The target is a DUF4426 domain-containing protein from Oceanospirillales.

Target sequence: MSALTSTVRHTLQGLLAGLALSASFAQADQFVAYGDYEVHYNAFNSTFIEPQVAQSYGLTRSKTLALINVSVLQKASDGSKTPVTAIVKGTASNLIGQSSNISFKKIEETDALYYIGGLPFSNDQLMRIALDVQPDPNQPAYSIQFEQTFYAE

Starting binder: QIKELYREMKKEFKRRFSEIIKRAARRAANGDDDDDDDENAGKSLFAQIMELMNEFQQGFQQQVQQLQQQ

Backbone model:
């Protein structure tokens, strides 16, 4: 019991140093490239966002609500990347095939454009997330699928 | 064990989240010389939070993987 707890604490201290070093090393988030587009995405429990910040962006917080963040960047010929709008659709399902649609809200700031959608979850249950992202309405949507377990903490 | 790791990492995330908010408030108040760190100048608050979230998620997944290899 105590030895496992000590191992976790040493891991957390190394993780803290790694988090600081990762910021220095500009570690990339998860994305998929489609030509000149990059679709960046992640998912996290909504309670990670402080209540006042969530309120100011119109985001709901709950111990059993995850948030899915999607951001689309377009790479120019000079290598610069700019955020672009897209049609973002999503579904989430559990392993027994129960599924629901994800409604996304656009958050737009000076140099940032995000699509945030809410996903209700059951604690410690693996969820399968499917995204369709369409930055150009004259081209087919890009399909992304990933799995993640969420914790009601 | 995974839940305990999650709780400890979430505590650290919240500390760093609070630091981001404090720095943004200081910059809004008077543009102090302590804000000559250029990498965060002009970056939106939400973008800074999402970057912190990505760091947390990558670190958590790495730690879970290490626990599962034991």
């Amino acid at each position: 019991m105590s030895a496992l707890t000590s191992t976790v604490r040493h891991t957390l201290q190394g993780l803290l140093a790694g988090l600081a070093l990762s910021a220095s090393f500009a570690q990339a988030d998860q994305f998929v490239a489609y030509g000149d587009y990059e679709v960046h995405y992640n998912a996290f429990n909504s309670t990670f966002i402080e209540p006042q910040v969530a309120q100011s962006y119109g985001l709901t917080r709950s111990k059993t609500l995850a948030l899915i963040n999607v951001s689309v960047l377009q790479k120019a010929s000079d290598g610069s990347k700019t955020p672009v709008t897209a049609i973002v659709k999503g579904t989430a399902s559990n392993l027994i095939g129960q599924s629901s649609n994800i409604s996304f809200k656009k958050i737009e700031e000076t140099d940032a454009l995000y699509y945030i959608g809410g996903l209700p979850f059951s604690n410690d249950q693996l969820m399968r997330i499917a995204l369709d992202v369409q930055p150009d309405p004259n081209q087919p949507a890009y399909s992304i699928q990933f799995e993640q377990t969420f914790y009601a903490e | 064990q995974i839940k305990e790791l999650y709780r400890e990492m979430k505590k650290e995330f919240k500390r760093r989240f609070s630091e981001i908010i404090k720095r943004a408030a200081r910059r809004a108040a008077n543009g102090d010389d302590d804000d000559d760190d250029d990498e965060n100048a002009g970056k939106s608050l939400f973008a800074q939070i999402m970057e912190l979230m990505n760091e947390f998620q990558q670190g958590f997944q790495q730690q879970v993987q290490q626990l599962q290899q034991q």

All structures and binding effects here come from computation rather than measurement.

Q: If S18R, F46L and Q57N are made, would you expect a stronger or weaker binder?

A: Stronger, by prediction. On the binder's first helix, S18 only grazes target E50, whereas the longer, positive R18 forms a salt bridge with it. On the second helix, L46 keeps the phenylalanine's contacts with target Y57, I107, E109 and Y114 but gives up L59 and I116. N57 preserves a hydrogen bond to the backbone of target A43. The salt bridge plausibly helps, but no change is isolated. This design becomes the template, the best so far, on which the next round builds.

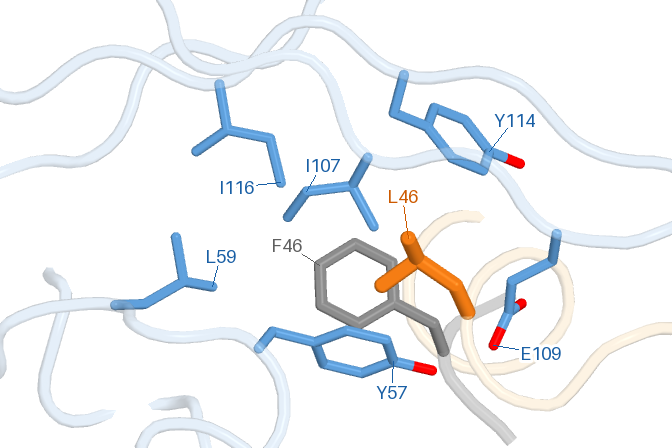
F46L, with the old side chain gray, the new one orange, and target Y57, L59, I107, E109, Y114 and I116 blue. Throughout, dashed lines are the polar contacts of just the one model drawn; the description keeps to bonds found in a majority of the models.

Q: Is predicted binding lost with S44V, F56Y and L67Q?

A: Yes, it declines. In the binder's loop, S44 hydrogen-bonds to target E109. Valine lacks the necessary hydroxyl and settles against target V53 as the binder shifts. Binder Y56 still meets target F48, but polar Q67 drops leucine's hydrophobic contact with target L15. Either loss could matter, and the template stays.

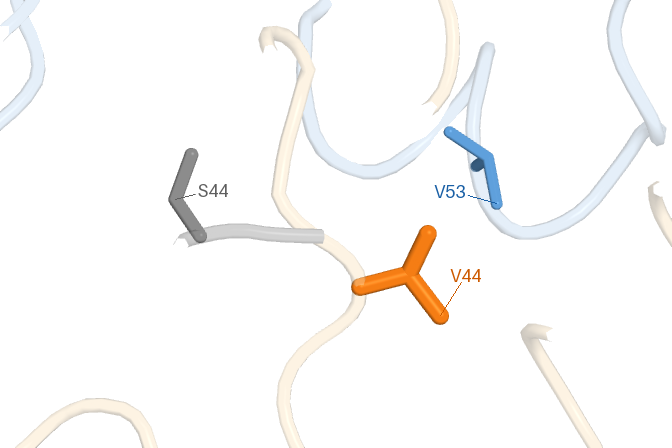
S44V beside target V53, with the old binder overlaid on the new pose.

Q: Can you summarise the binding consequence of K10V, M53L and E55N?

A: Reduced binding is predicted. Binder K10 hydrogen-bonds to target T47 and the E153 backbone, while valine keeps only the contact with target F48. Binder L53 lets go of target I49, and N55 picks up target F25. The missing hydrogen bonds are a likely cost, though untested alone.

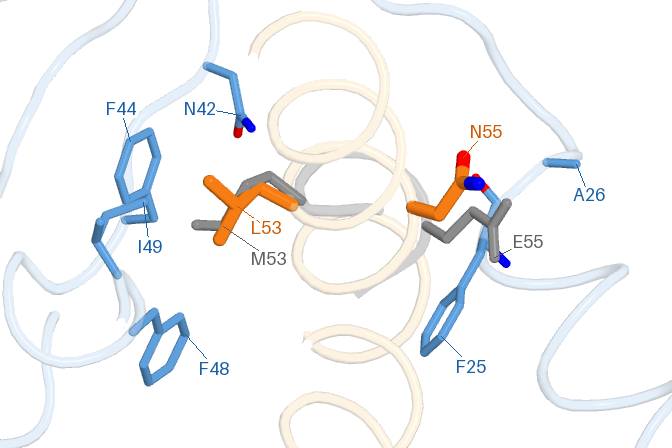
M53L and E55N near target F25, F44, F48 and I49.

Q: How would you characterise the impact of M53V on the bound state?

A: The modelled bound state is stabilised. Methionine reaches from the second helix to target F44, F48 and I49, while valine rests against target N42 and F44. A compact side chain may fit this spot more easily, although the contacts alone do not explain the gain. M53V joins the template.

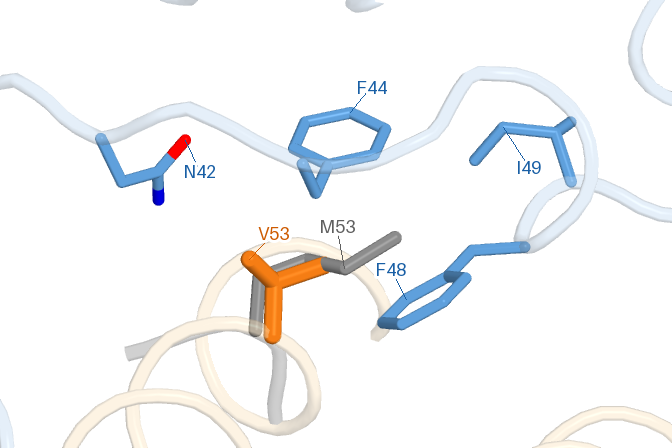
M53V among target N42, F44, F48 and I49.

Q: Do L46M, A47R and Q58R leave binding better or worse than the template's?

A: Neither; computed binding looks about equal. Binder M46 loses target I107, while R47 and R58 form salt bridges with target D111 and D29, respectively. Pairing charges means displacing water around them, which may offset the attraction. None is kept.

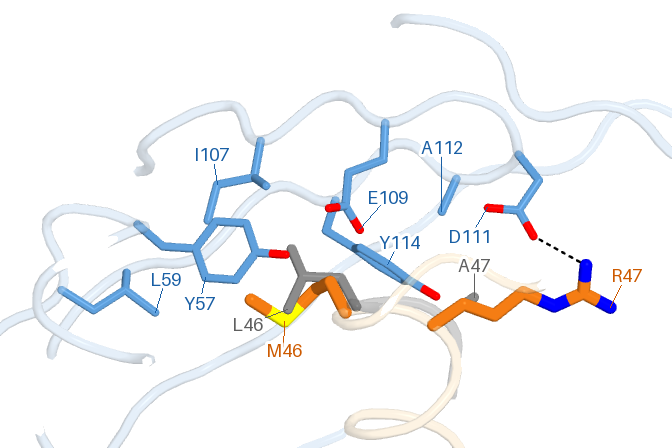
L46M and A47R near target Y57, I107, D111 and Y114.

Q: With K10R, would you call the result a stronger or weaker binder?

A: Neither; the prediction is comparable to before. Arginine gives up the hydrogen bond to target T47 but still reaches F48 and the E153 backbone. Either long, positive side chain seems to suit this end of the target chain. The template keeps lysine.

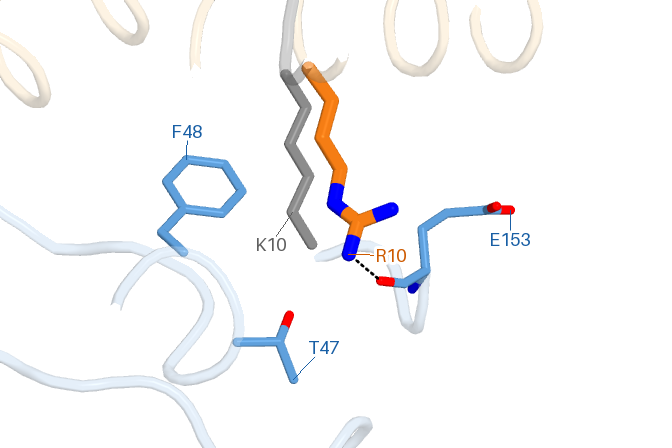
K10R beside target T47, F48 and E153.

Q: Is predicted binding lost with K10R, D36E and Q58R?

A: No, it is preserved. Binder R10 again holds target F48 and E153, loop position 36 makes no lasting contact as either acid, and position 58 trades target A28 for Q27. The template stands.

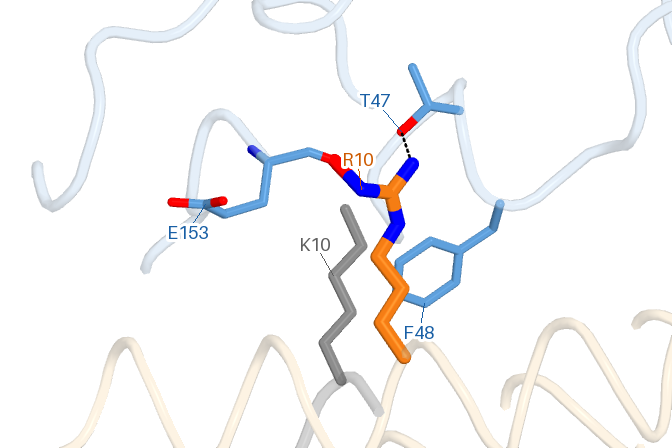
K10R with target T47, F48 and E153.

Q: What is the binding consequence of A47R alone?

A: Predicted binding is essentially unaltered. Alanine only brushes target E109 and Y114. Arginine forms a salt bridge with target D111, which also gains hydrogen bonds from binder S44. Extra polar contacts need not add up to a benefit, and alanine stays.

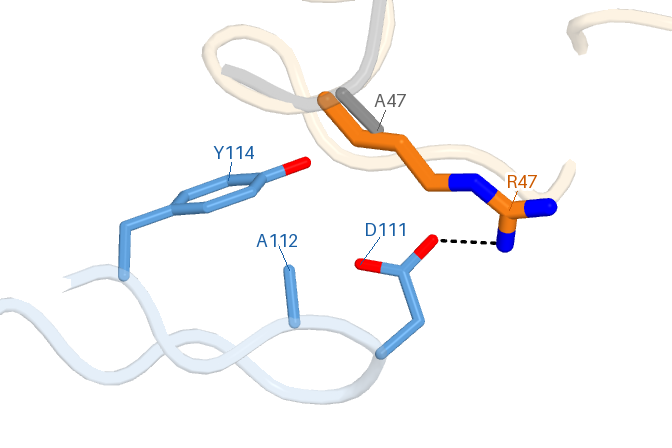
A47R near target D111, A112 and Y114.

Q: How does L52M affect the bound state?

A: The modelled complex is about as stable as before. This second-helix leucine only skims target L4, and methionine finds no regular partner, so there is probably little to lose. The change is set aside.

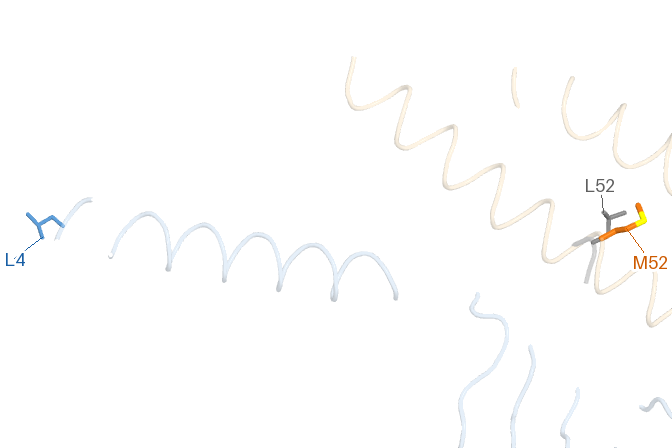
L52M near target L4.

Q: Can you tell me whether L45W makes binding better or worse?

A: Worse, in the prediction. At the start of the second helix, leucine lightly touches target V53, Y57 and E109. Tryptophan presses against the first two, but binder S44 loses its hydrogen bond to target E109, and binder L46 loses target Y57. The bulky ring appears to gain contact at its neighbours' expense.

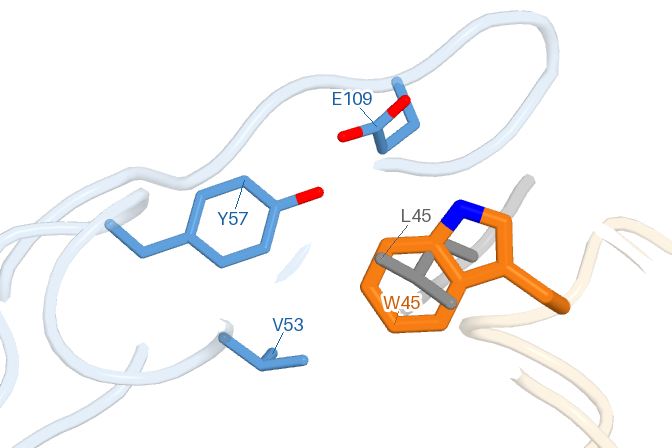
L45W beside target V53, Y57 and E109.

Q: Would you expect R7K, M50I and Q66M to give a stronger or weaker binder?

A: Weaker, as computed. Lysine keeps the charge of binder R7 but not its salt bridge to target E153, perhaps for lack of reach. Binder I50 retains target F44, N69 and Y114, and M66 loses a faint touch on target A17. The bridge from binder R18 to target E50 also breaks. The lost charge pairs are reasonable suspects, but the three changes cannot be separated.

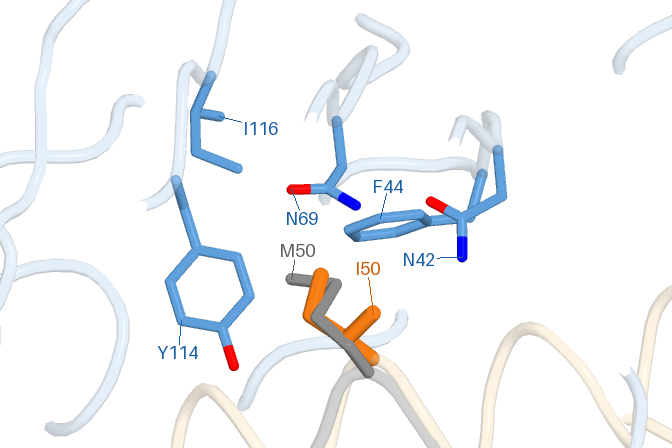
M50I among target F44, N69 and Y114.

Q: Is predicted binding lost with N57A?

A: Yes, it falls sharply. Asparagine's amide hydrogen-bonds to the backbone of A43 in a target strand, which alanine's methyl group cannot do. The binder moves, and its V53 leaves target N42. The original glutamine makes this bond too, suggesting that an amide here anchors the second helix.

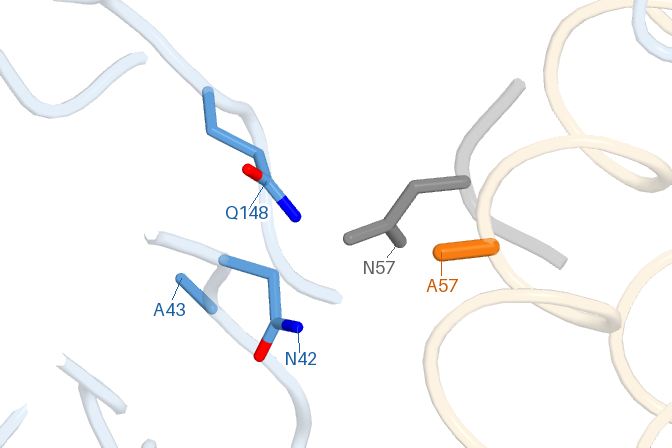
N57A near target N42, A43 and Q148.

Q: How would you sum up the effect of L46M alone?

A: Computed binding is much the same. Methionine exchanges target I107 for I116, keeps Y57 and Y114, and adds a backbone hydrogen bond to Y57. This hydrophobic patch seems to accept either side chain, and leucine remains.

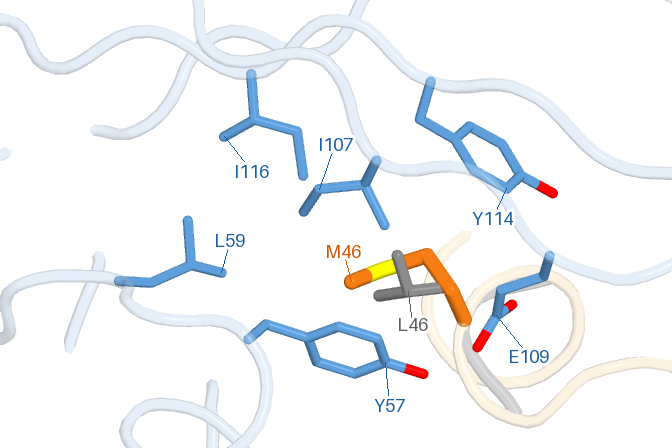
L46M among target Y57, I107, Y114 and I116.

Q: What impact does Q58R alone have on the bound state?

A: Its predicted stability is about unchanged. Glutamine rests on target A28, whereas arginine has no steady partner this time. Its shifting contacts across rounds suggest that it contributes little, and it is not adopted.

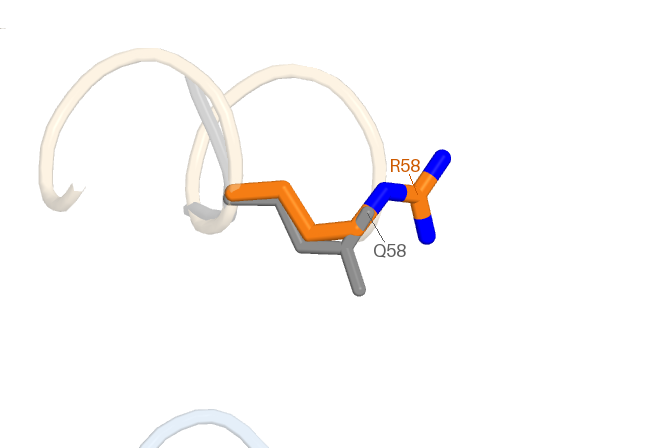
Q58R, with the old binder overlaid on the new pose and no target residue near enough to draw.

Q: Do R15N, Q58P and Q66N leave binding better or worse?

A: Far worse, by prediction. Binder position 15 engages the target in neither form, and position 66 loses only a glancing contact with target A17. P58 moves from target A28 to Q30 and N42, while binder I21 and F56 lose target V53 and F48, respectively. Proline lacks the backbone NH that a helix needs, so it may distort the second helix, though it is not tested alone.

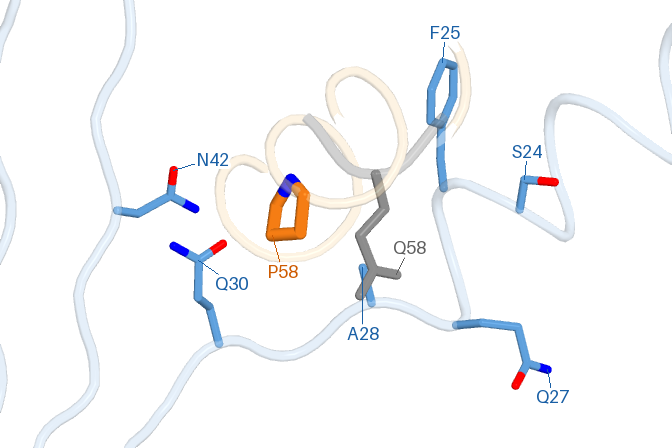
Q58P near target A28, Q30 and N42.

Q: If D36E is made, is the binder stronger or weaker?

A: Neither; predicted binding is comparable. The loop side chain grows longer, keeps its negative charge and still makes no lasting contact with the target. The template stays.

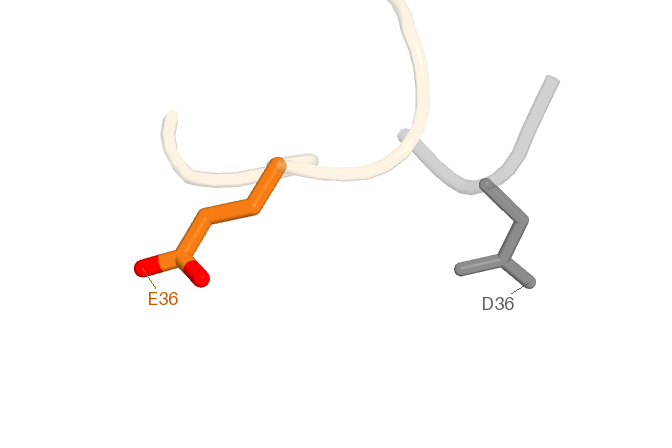
D36E, with the old binder overlaid on the new pose and no target residue within drawing range.

The best design overall comes from round four. It carries S18R, F46L, M53V and Q57N, has a confidently modelled interface, and is predicted to bind better than the start.

Final binder: QIKELYREMKKEFKRRFREIIKRAARRAANGDDDDDDDENAGKSLLAQIMELVNEFNQGFQQQVQQLQQQ

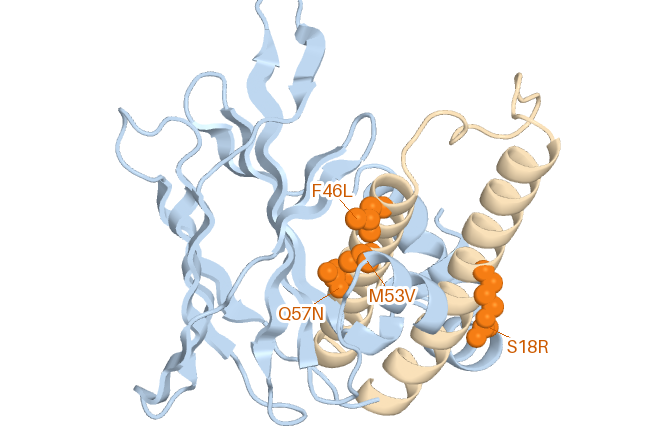
The whole complex, with the target pale blue, the binder pale orange and the changed side chains as orange spheres.

On the binder's second helix, the predictions favor an amide at 57 for the backbone of target A43, and compact valine at 53 against target N42 and F44. Hydrophobic side chains complete this face: leucine or methionine at 46 for target Y57 and Y114, M50 for target F44, and F56 for target F48.

On the first helix, they favor long, positive side chains: R7 for target E153, lysine or arginine at 10 for that residue's backbone, and R18 for target E50. In the loop, binder S44 suits target E109. The support for R7, R18 and S44 is indirect, since none is changed alone.

The predictions argue against removing the binder's amide at 57, crowding position 45 with tryptophan and, probably, placing proline within the second helix. Extra salt bridges from positions 47 and 58 bring no predicted gain.